User: Which surface of the target, a hemerythrin family protein from Aliamphritea, does this nanobody cover?

Target sequence: MEKTSDLIWQDTQHQELFRLIDKIKEDGVEADIFVRLYDYAEHHFSLEEAYMRESGYPDIESHIAAHNKFRQELTNMVTQHHDYDEVLRESLATFLSEWLKRHIWGVDKQFEAYILSSDIK

Starting nanobody: QVQLVESGGGLVQAGGSLRLSCAASGFTFRLKAFGWYRQAPGKEREFVAAINPLSGSTYYADSVKGRFTISRDNAKNTVYLQMNSLKPEDTAVYYCAVSKRLSGPPSGDYDYWGQGTQVTVSS

Predicted complex (target, then binder):
Amino acid sequence: MEKTSDLIWQDTQHQELFRLIDKIKEDGVEADIFVRLYDYAEHHFSLEEAYMRESGYPDIESHIAAHNKFRQELTNMVTQHHDYDEVLRESLATFLSEWLKRHIWGVDKQFEAYILSSDIK
Amino acid sequence: QVQLVESGGGLVQAGGSLRLSCAASGFTFRLKAFGWYRQAPGKEREFVAAINPLSGSTYYADSVKGRFTISRDNAKNTVYLQMNSLKPEDTAVYYCAVSKRLSGPPSGDYDYWGQGTQVTVSS
């Protein structure tokens, strides 16, 4: 997988997120894989937000807003469906793939640049 | 098979506290919205509280805000209703319900209901 960040912990967690998204696309995957992905994403967001607070990241509010929009949109998709069926699974996989790419190459890159410029590790 | 089993009801003095539990099975717990409803004798069932899937946003009826707290324990597949500062008007059978489509107060479209647990608050 192509490197996503010079912050090792961030790149590692991005790689795991993409791996879980790929597993969701596989036929016969049960809802527990999606739940693991969601929980991993929350862990990833919590670590990023903590690091942003500790480093004094000036754009932390807009970055948290992106994370909150992710949570909101995903919850909305789930609550509109009866069960974890193929339609929901495909919709979630599409949303997650597109969202994560835009997030990584957008606001995550801004945070990475801040950290690298401030000589924080 | 979907099952919701309430417990934790009982007799309590006004001003006291109770915690209700709703054990859930037969579906993916993390992906479902849950609600608590109550029904006093001779009255219509009324909304008490709800909790969304995933993010876990919560909603409360005005009559219980600040006194009741809904929560979920994803490891135990259990939803709770912590009831503090209980009043005689809280006396009712309390029902847990699961929503497949709607997560919100108070007109939720809930598909499955538990048998209920009696809460009686004496003055």

Advisor: It covers two helices and an adjoining loop. The target's Phe34, Val35, Tyr38, Leu74 and Val78 form a hydrophobic patch, bordered by Asp39, Thr75, Thr79 and the loop's His82. Numbering is sequential along each chain, without an antibody scheme. Every structure here, and every gain, loss or lack of change, is a computational estimate rather than a measurement.

User: The nanobody's Leu54, in CDR2, rests against the target's Phe34, Tyr38, Leu74 and Val78. What does Leu54Lys do?

Advisor: Predicted binding is weaker, and no reliable pose emerges. Burying a charge among those hydrophobic side chains is probably costly.

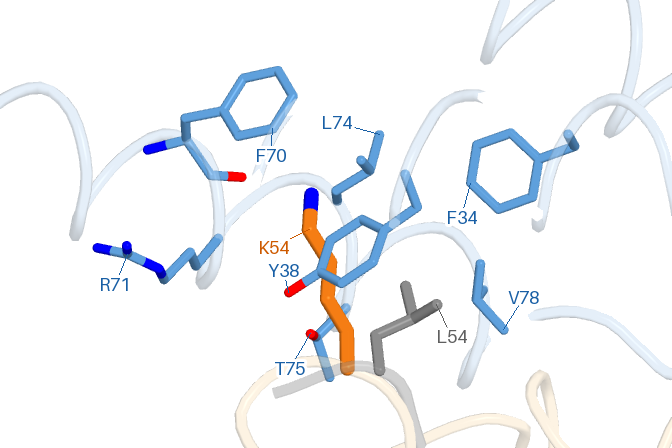
Leu54Lys laid onto the earlier pose near the target's Phe34, Tyr38, Leu74 and Val78, with the old side chain gray, the new one orange and target residues blue. The close-ups each come from a single predicted structure, whose polar contacts are dashed; the text follows the consensus of the predictions, so the two can differ.

User: What about Leu54Trp, putting a large aromatic against the same patch?

Advisor: It is predicted to be damaging, and the nanobody's placement becomes uncertain. Tryptophan is hydrophobic, but may be too bulky here.

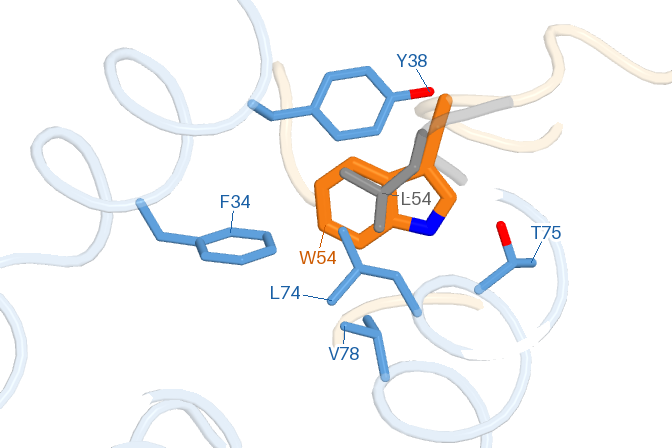
Leu54Trp beside the target's Phe34, Tyr38, Leu74 and Val78.

User: In CDR1, Arg30 contacts the target's Val35 and forms a salt bridge with its Asp39, while CDR3's Lys100 grazes the target's His82. How does Arg30Ile/Lys100Leu fare?

Advisor: This variant is inferior by the score and has no dependable pose. Isoleucine cannot make the salt bridge, a plausible cause, though either substitution could be responsible.

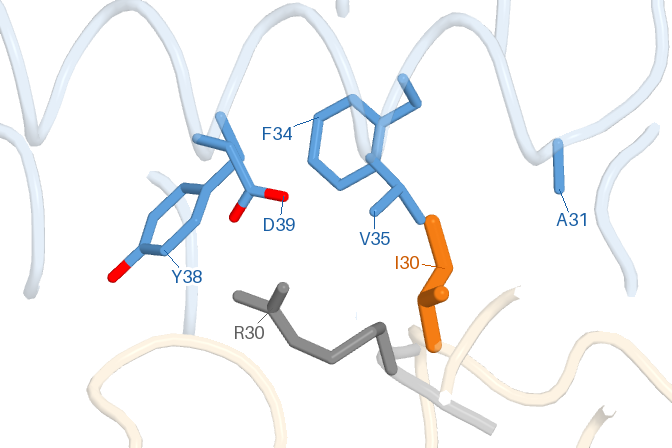
Arg30Ile near the target's Val35 and Asp39.

User: And Leu54Tyr, where leucine meets the target's Phe34 and Tyr38?

Advisor: It is predicted to bind more weakly, with its position unresolved. As with tryptophan, a rigid ring may fit poorly where branched leucine sits.

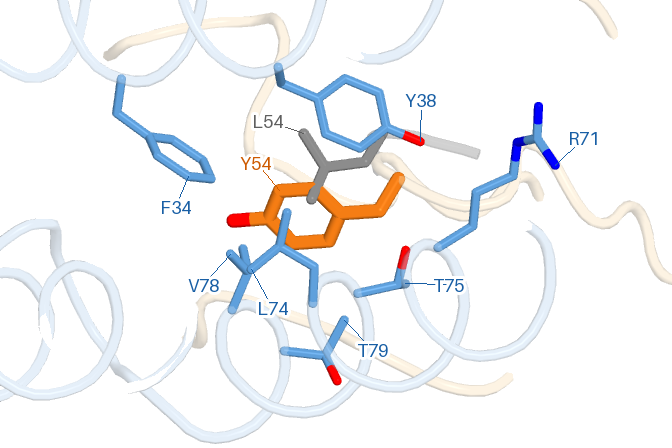
Leu54Tyr laid onto the earlier pose, by the target's Phe34, Tyr38, Leu74 and Val78.

User: The nanobody's Lys32, in CDR1, has no consistent contact with the target. What happens with Lys32Gly?

Advisor: The substitution is predicted to be damaging, and the pose is in doubt. The starting contacts don't explain this; glycine may make the loop too flexible.

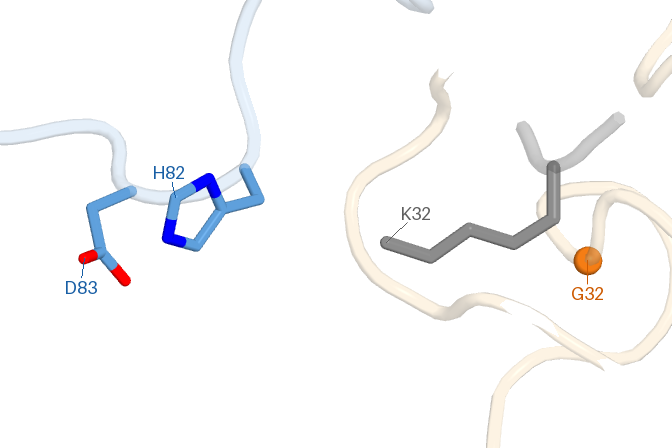
Lys32Gly near the target's His82 and Asp83.

User: CDR2's Ser55 brushes the target's Tyr38 and Thr75, and CDR3's Ser103 brushes its Thr79. What of Ser55Tyr/Ser103Gln?

Advisor: Predicted binding is weaker, with no trustworthy arrangement of the complex. Both replacements are larger and might crowd the interface, but their effects can't be separated.

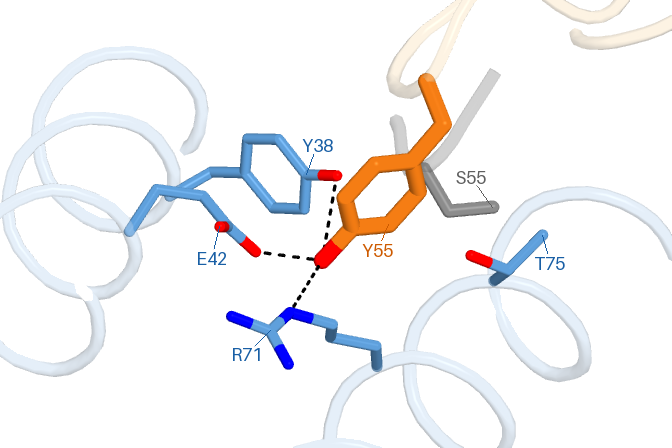
Ser55Tyr near the target's Tyr38, Glu42, Arg71 and Thr75.

User: Pro53 in CDR2 lies on the target's Thr75 and Thr79, and Arg101 in CDR3 on its His82. How does Pro53Tyr/Arg101Phe do?

Advisor: The pair is inferior by the score and yields no clear pose. Losing proline could reshape CDR2, or phenylalanine could suit the target's polar loop poorly.

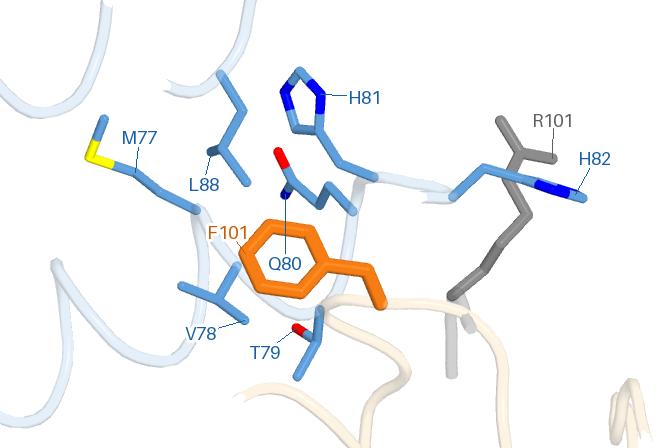
Arg101Phe laid onto the earlier pose, near the target's Thr79, Gln80, His81 and His82.

User: What if Leu54Gly removes the side chain that touches the target's hydrophobic patch?

Advisor: The variant is predicted to bind more weakly and cannot be placed reliably. Glycine presumably leaves the patch uncovered and loosens the loop.

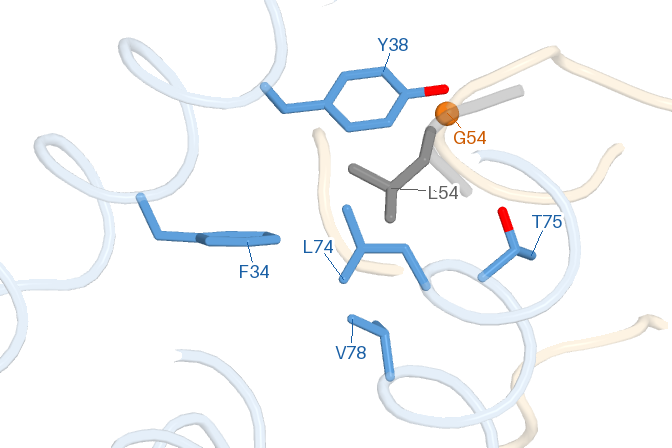
Leu54Gly laid onto the earlier pose, facing the target's Phe34, Tyr38, Leu74 and Val78.

User: Leu54Ile/Lys100Tyr changes both that leucine and the lysine grazing the target's His82. What is the result?

Advisor: It is predicted to be damaging, again without a settled pose. Isoleucine branches closer to the backbone and may pack differently, but the tyrosine could equally be the cause. The starting nanobody remains the best design so far.

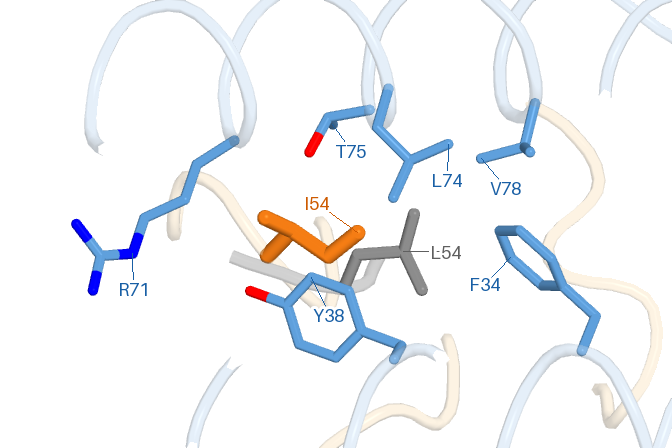
Leu54Ile among the target's Phe34, Tyr38, Leu74 and Val78.

User: What does Ser55Asp do, given serine's light contact with the target's Tyr38 and Thr75?

Advisor: Predicted binding is much stronger, making this the best design so far. Asp55 packs against the target's Arg71 and Thr75 and hydrogen-bonds to Thr75 through both side chain and backbone. The nanobody's Pro53 gains a backbone hydrogen bond to Thr75, its Arg101 shifts from the target's His82 to Thr79, and its Thr28 leaves the target's Ala31.

The new bonds probably anchor CDR2. A negative charge may also suit the neighborhood of Arg71, although no salt bridge appears.

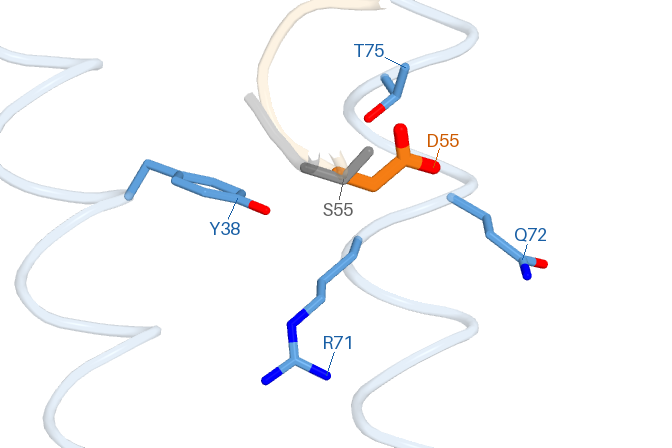
Ser55Asp beside the target's Tyr38, Arg71, Gln72 and Thr75.

User: With Asp55 kept, the nanobody's Leu54 touches the target's Thr75 as well as the patch, and its Lys100 rests on the target's His82. What about Leu54Ser/Lys100Asn?

Advisor: This variant is far inferior by the score, and its pose is unreliable. Small, polar serine likely gives up hydrophobic packing, though asparagine may contribute to the loss.

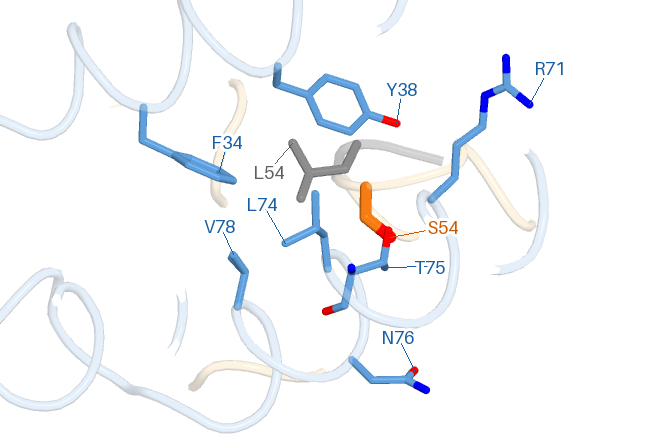
Leu54Ser laid onto the earlier pose, near the target's Phe34, Tyr38, Leu74, Thr75 and Val78.

User: And Leu54Ala alone, against those same target residues?

Advisor: It is predicted to bind much more weakly, with no convincing placement. Even with Asp55 present, a methyl group seems too small to replace leucine's packing.

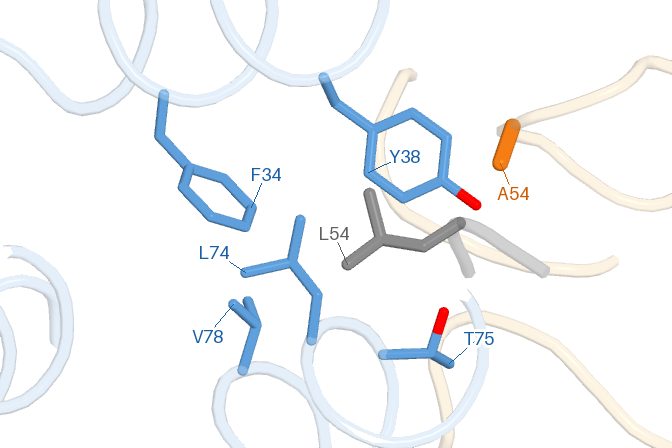
Leu54Ala facing the target's Phe34, Tyr38, Leu74, Thr75 and Val78.

User: CDR2's Asn52 sits against the target's Thr75, and CDR3's Leu102 only skims its Thr79. How does Asn52Lys/Leu102Phe fare?

Advisor: The pair is predicted to be advantageous and joins Asp55 in the best design so far. Lys52 keeps the contact with Thr75, while Phe102 packs on Thr79 and forms a hydrogen bond with it, backbone to backbone. The nanobody's Asp111 gains a hydrogen bond to the target's His82. Meanwhile Asp55 loses its side-chain bond to Thr75, and Arg101 leaves Thr79.

A better-seated CDR3 may explain the gain, but neither substitution can be credited alone.

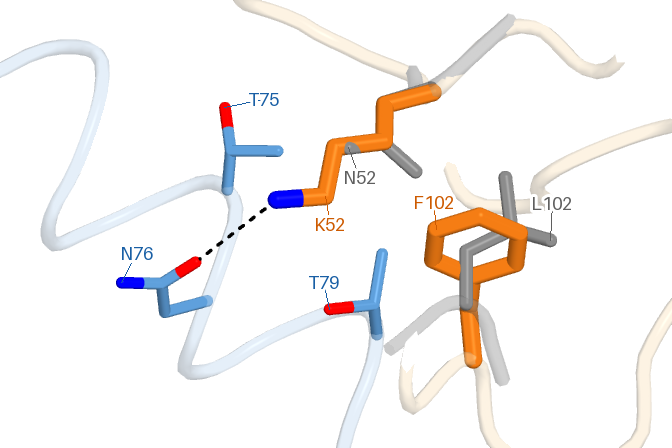
Asn52Lys/Leu102Phe beside the target's Thr75, Asn76 and Thr79.

User: In that design, CDR1's Leu31 nestles against the target's Phe34, Val78 and Tyr84. What does Leu31Tyr do?

Advisor: Predicted binding is far weaker, and the complex has no well-defined pose. The longer ring and its hydroxyl probably fit this hydrophobic spot poorly.

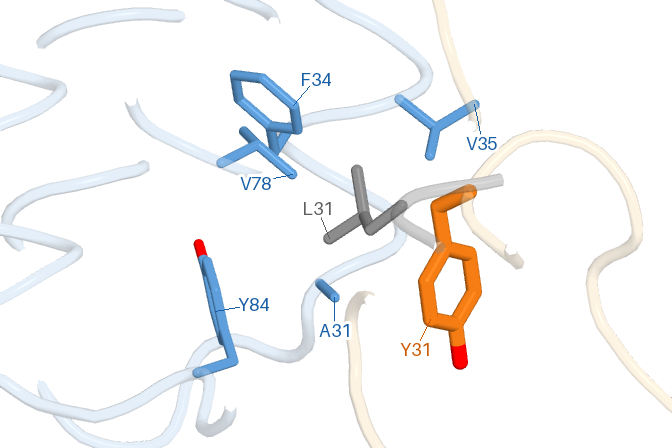
Leu31Tyr near the target's Phe34, Val35, Val78 and Tyr84.

User: The nanobody's Arg101 now lies against the target's Gln80. What about Arg101Gln?

Advisor: It is predicted to be tolerated, with essentially no change, so the best design so far keeps arginine. Gln101 hydrogen-bonds to the backbone of the target's Gln80 and packs against Gln80 and His82, while the nanobody's Asp111 loses its bond to His82. These changes may offset each other, and a positive charge seems unnecessary here.

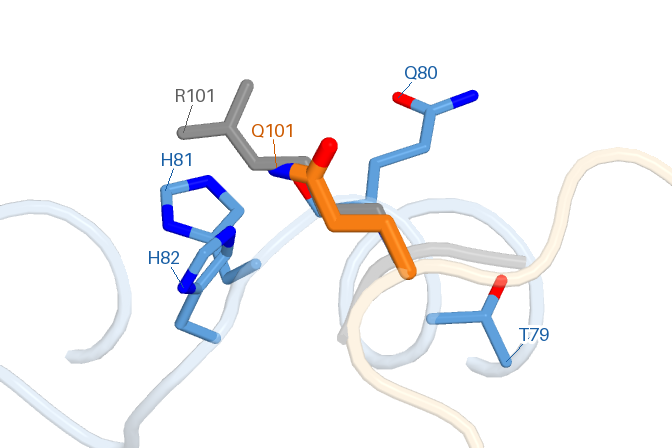
Arg101Gln beside the target's Thr79, Gln80, His81 and His82.

User: Which design is best overall?

Advisor: The one carrying Asn52Lys/Ser55Asp/Leu102Phe. It is far superior to the start by the score, and its predicted interface is moderately confident.

Final nanobody: QVQLVESGGGLVQAGGSLRLSCAASGFTFRLKAFGWYRQAPGKEREFVAAIKPLDGSTYYADSVKGRFTISRDNAKNTVYLQMNSLKPEDTAVYYCAVSKRFSGPPSGDYDYWGQGTQVTVSS

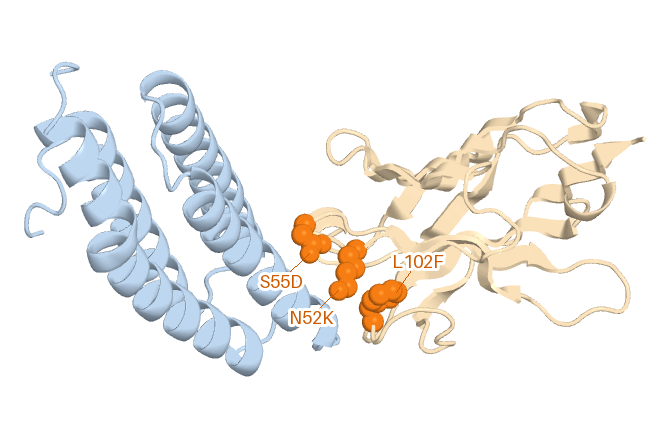
The whole final complex, with the target pale blue, the nanobody pale orange and side chains that differ from the start as orange spheres.

User: So what does this target want from a binder?

Advisor: The predictions favor leucines at nanobody positions 31 and 54, covering the patch around the target's Phe34 and Val78. They also favor aspartate at 55, beside the target's Arg71 and Thr75, and, as a pair, Lys52 on Thr75 with Phe102 on Thr79.

Around this core, the nanobody's Arg30 pairs with the target's Asp39, its Pro53 meets Thr75 and Thr79, and its Lys32, Lys100 and Asp111 engage His82, with Lys32 bonding to the backbone. These look worth keeping, though of them only Lys32 is changed on its own. Position 101 accepts arginine or glutamine.

The predictions argue against charged, aromatic or very small side chains at 54, tyrosine at 31 and glycine at 32.